The target is the cyanophage outer membrane protein-like beta-barrel domain-containing protein.

Target sequence: MKKIALAALALTASATPAFAGPYVESKHEFKGTDEDFSKQVHQGRVGYEWKMGKASPYIEGGLGYSVPDGGEGETFTALEIGSKYKITDSFSAYAKYENIFQKDDTRDWKVELGTKYKF

Starting minibinder: GLEELIKEFIEEVEDILNEIENEPDMSEEEKEEKKSIAMGLGAVLLVLAAGSDDDDDFDKALKLFQRIQQ

The two are predicted to dock like this:
């Protein structure tokens, strides 16, 4: 039995009325420049989010697959931690730290900070 | 890297579960809060371990996730 199928079965079999704050997410990107297609990236993530007043810290783990145009596809594993912060009804901010673990043990990291204002 | 992170997640989930099981004075509210943290960390751990090459760590992760459900 492949580990991914077993992990999915175990997560599905959990009796989740007590599993507060969980979510799943899929992300599918098709990237290019002008009219030239460059690559596609697909990933599934599981995550958990807490509510701490105006802050909503969270953690996500994921598995993905990236295929450059004309190249070999590669799998990767993702970890993200972060928080959203609702400063006012109109103004929010977030911070996140993402790690992508490639098959060759390369670790790509990103820190992203953002703000949003709704008129 | 990923393998070291997985081992740290394993240890953290184990520590939370041991605390719940071995602290007779812990309130039910505190047990529920810690269990929710263990569930979140455990679910992420299981996915990370599934992405690794270490089948032993995946087996540990799976057993820990089942233990959270007890």
């Amino acid at each position: 039995m492949k580990k991914i199928a077993l992990a999915a079965l175990a997560l599905t079999a959990s009796a989740t009325p007590a599993f507060a704050g969980p979510y799943v997410e899929s992300k599918h990107e098709f990237k290019g420049t002008d009219e030239d297609f460059s690559k596609q990236v697909h990933q599934g993530r599981v995550g958990y989010e807490w509510k701490m007043g105006k802050a909503s810290p969270y953690i996500e783990g994921g598995l993905g697959y990236s295929v450059p145009d004309g190249g070999e596809g590669e799998t990767f594993t993702a970890l993200e931690i972060g928080s959203k912060y609702k400063i006012t009804d109109s103004f929010s901010a977030y911070a996140k730290y993402e790690n992508i673990f490639q098959k060759d043990d390369t670790r790509d990291w990103k820190v992203e900070l953002g703000t949003k204002y709704k008129f | 890297g990923l393998e070291e992170l997985i081992k740290e997640f394993i240890e953290e989930v184990e520590d939370i579960l041991n605390e719940i099981e071995n602290e007779p004075d812990m309130s039910e509210e505190e047990k529920e809060e810690k269990k929710s943290i263990a569930m979140g960390l455990g679910a992420v751990l299981l996915v990370l371990a599934a992405g690794s090459d270490d089948d032993d760590d995946f087996d540990k992760a799976l057993k820990l996730f089942q233990r959270i459900q007890q």

Every structure and every change in binding described here comes from computation, not from measurement.

Trial 1 makes the swaps A49K/F65W in the starting binder, the first parent, and is inferior by the score. It adds a charge to helix 2 and a larger ring to helix 3. Neither design can be placed reliably on the target, so no contact explains the difference.

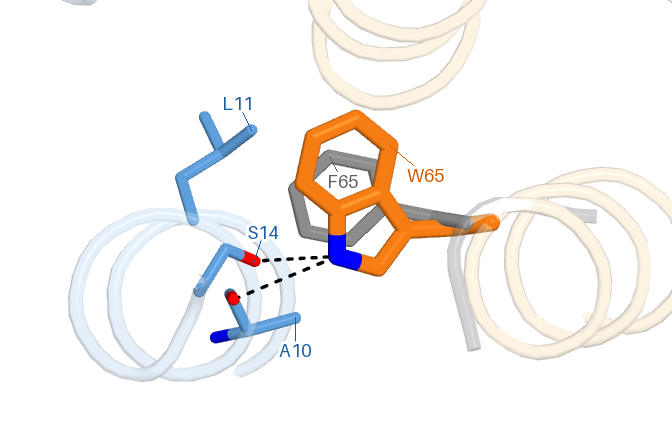
F65W with target A10, L11 and S14, showing the old side chain in gray, the new one in orange and target residues in blue. Only one of the repeated predictions is pictured each time, with dashes for its possible hydrogen bonds; a bond that most other predictions lack is treated as absent in the text.

Trial 2, L5F/D53N, is disfavored by the calculation. With a bulkier residue in helix 1 and an acid removed from a loop, the binding mode remains unresolved.

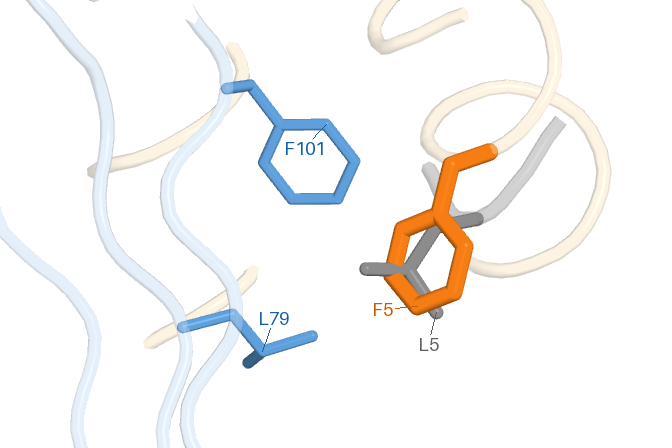
L5F with target L79 and F101.

Trial 3 introduces E3T/F58N and is inferior by the score. Helix 1 gives up a charge and helix 3 an aromatic ring, with no dependable interface to interpret before or after.

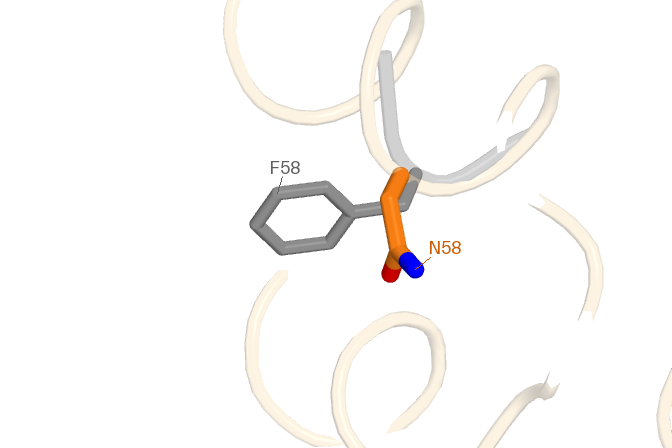
F58N, with the old binder overlaid on the new pose and no target residue near enough to draw.

Trial 4 tests A50D, which the calculation disfavors. Aspartate generally suits a helix less well than alanine and may unsettle helix 2, but the docking is too uncertain to show a cause.

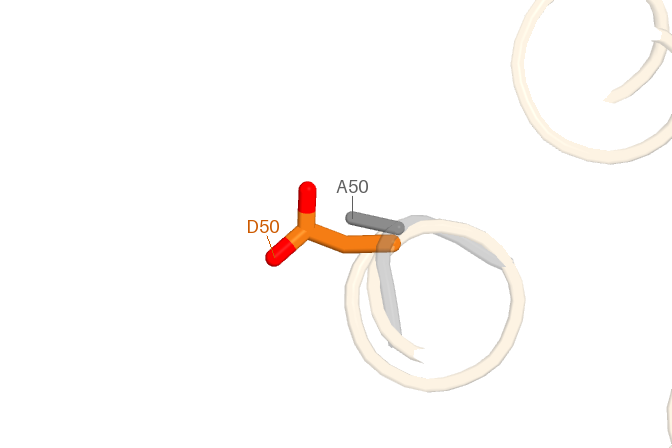
A50D, with the old binder overlaid on the new pose and no target residue within drawing range.

Trial 5, I37L/V44Q, comes out inferior by the score. One hydrophobic side chain of helix 2 changes shape and another becomes polar. There are still no trustworthy contacts to compare.

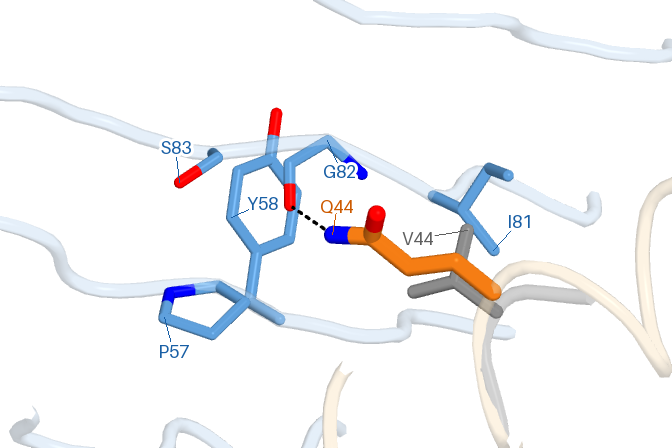
V44Q with target P57, Y58, I81, G82 and S83, the old binder overlaid on the new pose.

Trial 6 makes F9V and is about level with the parent. The binder's placement is uncertain with either residue, so this says little about what this helix 1 position needs in a formed interface.

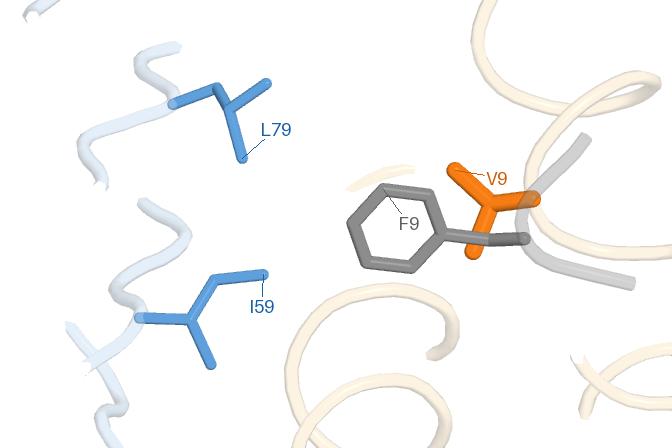
F9V with target I59 and L79.

Trial 7 makes I37F and is far superior by the score. The binder now takes a well-defined position, with F37 of helix 2 resting against target W50. A phenyl ring offers tryptophan a broad, flat surface, which may provide an anchor that the original isoleucine and the leucine of trial 5 do not. This design becomes the parent.

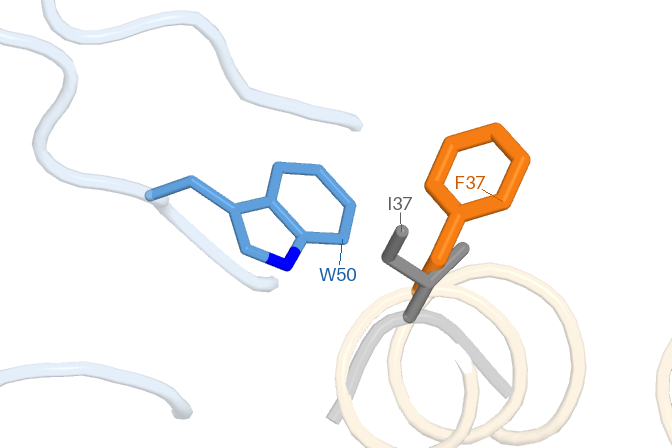
I37F with target W50.

Trial 8, A43I/L46Y, leaves the score essentially unchanged. In helix 2, A43 only grazes target L11 and V46, whereas I43 sits against target V46 and Y48. Binder position 46 meets target A7 with either side chain, and binder Q69 loses its contact with target S14. Gain and loss may cancel, and the parent stays.

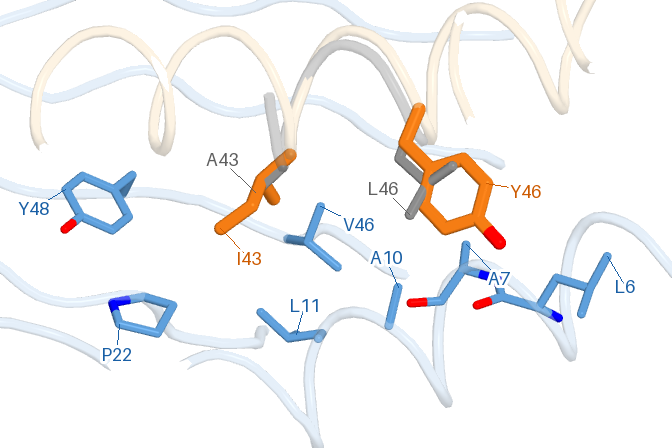
A43I/L46Y with target A7, L11, V46, Y48 and their neighbors.

Trial 9 combines L5F/D55G and is disfavored by the calculation. Binder L5 lies against target L79 and F101, but F5 keeps only L79. In helix 3, D55 forms a salt bridge to target K3, while G55 has no lasting contact and is a poor helix former. Either swap could be responsible.

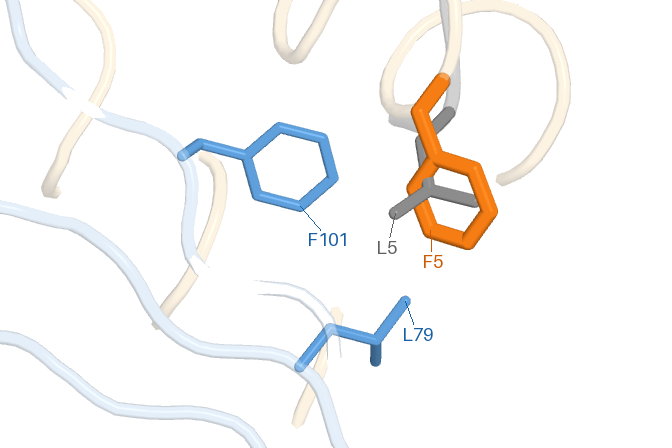
L5F with target L79 and F101.

Trial 10, F9L/A50R, is far inferior by the score. In the parent, F9 contacts target I59 and A50 contacts target K3; the variant no longer docks reliably. Arginine at the end of helix 2 would bring bulk and positive charge next to that lysine, a plausible source of crowding and repulsion.

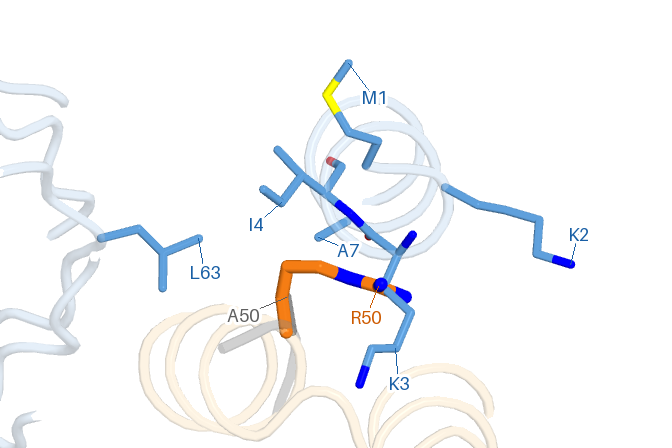
A50R with target M1, K2, K3, I4, A7 and L63, the variant overlaid on the parent's pose.

Trial 11 takes F9L alone, and the calculation disfavors it. The contact with target I59 disappears and nothing steady replaces it, suggesting that the docked binder needs the ring's reach. The setback is smaller than in trial 10, which implies that A50R adds harm of its own there.

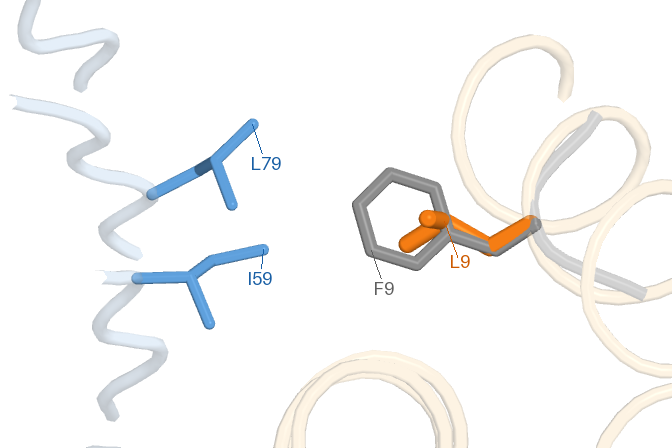
F9L with target I59 and L79.

Trial 12, S36Q, is inferior by the score. S36 in helix 2 hydrogen-bonds to target W50 through both backbone and side chain. Q36 gives up these bonds and leans on target A20. Glutamine is also polar, but is probably too long to reproduce serine's geometry.

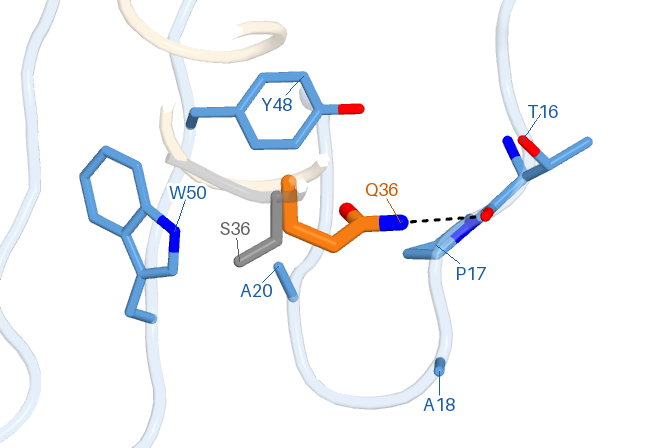
S36Q with target T16, P17, A18, A20, Y48 and W50.

Trial 13 pairs L5I/L62Y, and the calculation shows no clear preference. Binder I5 keeps target F101 but loses L79. In helix 3, L62 just brushes target A10, whereas Y62 covers target L6 and A10; binder A50 also picks up target I4. The added packing may merely offset the loss, and neither swap is kept.

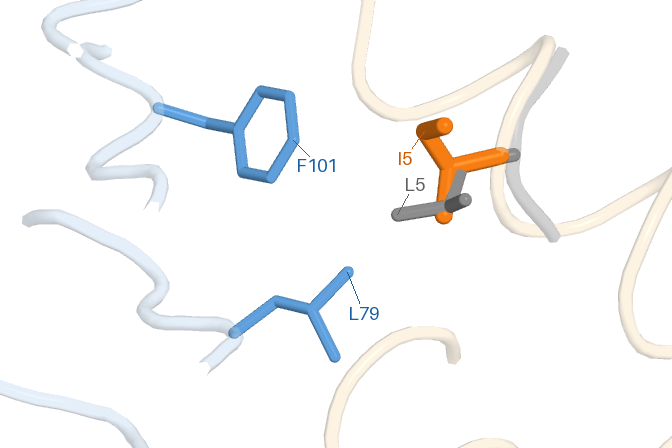
L5I with target L79 and F101.

Trial 14, M39Q/A43M, is favored by the calculation. Binder position 39 stays against target Y48 as either residue. Where A43 scarcely reaches the target, M43 engages its L11, P22, V46 and Y48, although binder Q69 loses target S14. Long, flexible methionine seems to fill this hydrophobic patch more fully than the branched isoleucine of trial 8, but its effect cannot be separated from that of M39Q. Both swaps pass into the parent.

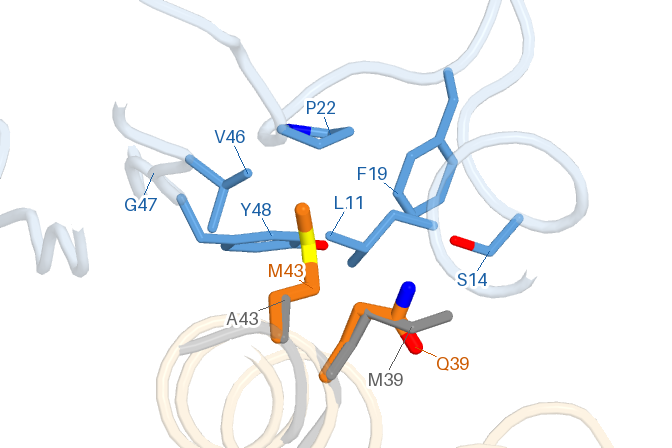
M39Q/A43M with target L11, P22, V46, Y48 and their neighbors.

Trial 15 introduces E33F/F65Y and is superior by the score. E33 in helix 2 has no stable partner on the target, while F33 meets target F19. In helix 3, Y65 preserves the packing of F65 against target A10 and L11, and its hydroxyl adds a hydrogen bond to target S14. Binder Q69 also gains a hydrogen bond to the backbone of target A15. The aromatic contact, the polar bonds or both may account for the gain, and the pair is carried forward.

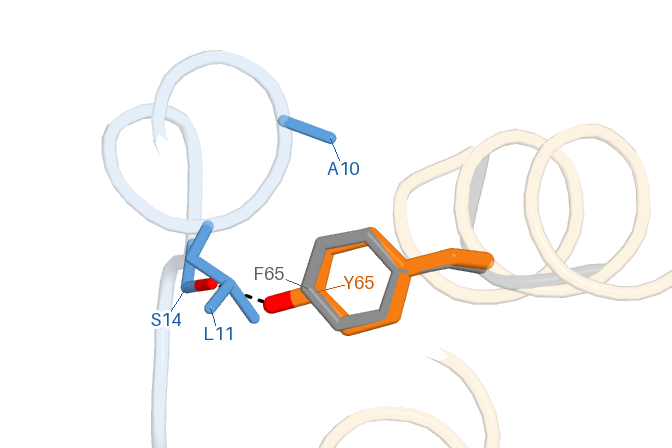
F65Y with target A10, L11 and S14.

Trial 16, L41I/V44A, roughly ties with the parent. Binder position 41 only skims target I59 before and after. Binder V44 spans target I59, E60 and G61, while A44 retains just I59. The contacts do not explain why this loss is tolerated, and the parent is unchanged.

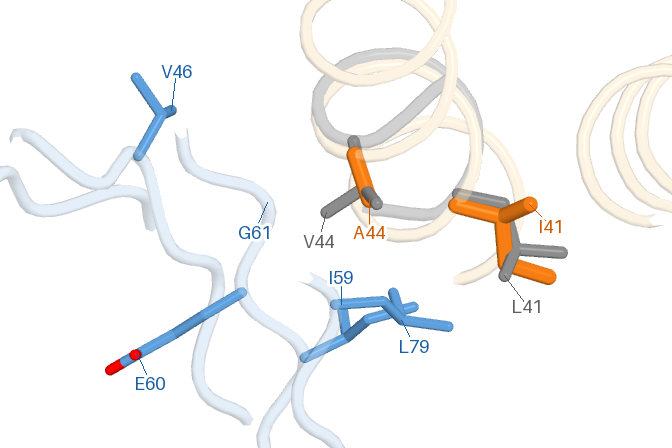
L41I/V44A with target V46, I59, E60, G61 and L79.

Trial 17 tests L46F/G51P, which the calculation disfavors. Binder position 46 shifts from target A7 and L11 to A7 and A10. Binder G51 lightly touches target L63 and T77, whereas P51 presses on L63 alone. Losing L11 may matter, or proline may strain the end of helix 2; the trial cannot tell these apart.

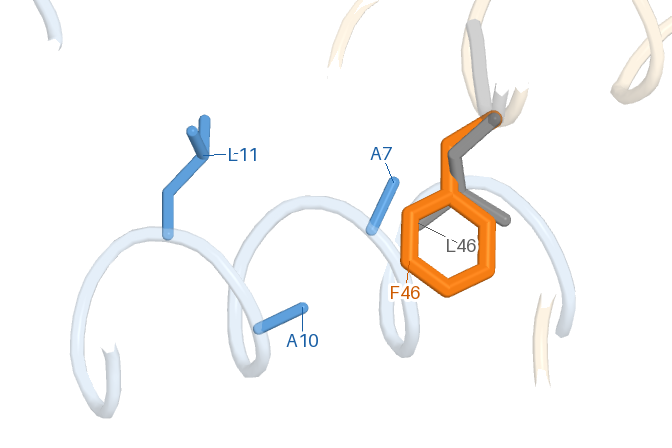
L46F with target A7, A10 and L11.

The best design is that of trial 15, which carries E33F/I37F/M39Q/A43M/F65Y. It is far superior to the start by the score and has a confidently predicted interface.

Final sequence: GLEELIKEFIEEVEDILNEIENEPDMSEEEKEFKKSFAQGLGMVLLVLAAGSDDDDDFDKALKLYQRIQQ

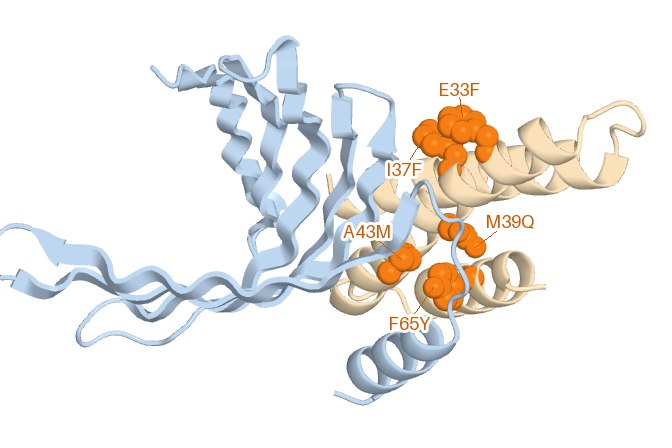
The whole final complex, with the target in pale blue, the binder in pale orange and side chains that differ from the start as orange spheres.

Against this target, the predictions favor a largely hydrophobic face that covers both the strands and the N-terminal helix. The clearest preference is for an aromatic ring at binder position 37, against target W50. Along the same helix, they favor a long, flexible hydrophobe at 43 for target L11, P22, V46 and Y48, together with glutamine at 39, which in the final model hydrogen-bonds to target Y48 and the backbone of A15. Phenylalanine at 33, beside target F19, and tyrosine at 65, bonding to target S14, are likewise supported as a pair.

The calculations also favor keeping a small hydrogen-bonding residue at 36 for target W50 and phenylalanine at 9 for target I59. Less certainly, since the evidence comes from paired swaps, they favor an aliphatic residue at 5 near target L79 and F101, and an acid at 55 for target K3. They argue against lengthening 36, shrinking 9 in the docked binder or placing a bulky positive charge at 50, and they suggest caution with proline at 51 and glycine at 55. Extra contact alone does not ensure better predicted binding, especially when an existing contact is lost in exchange.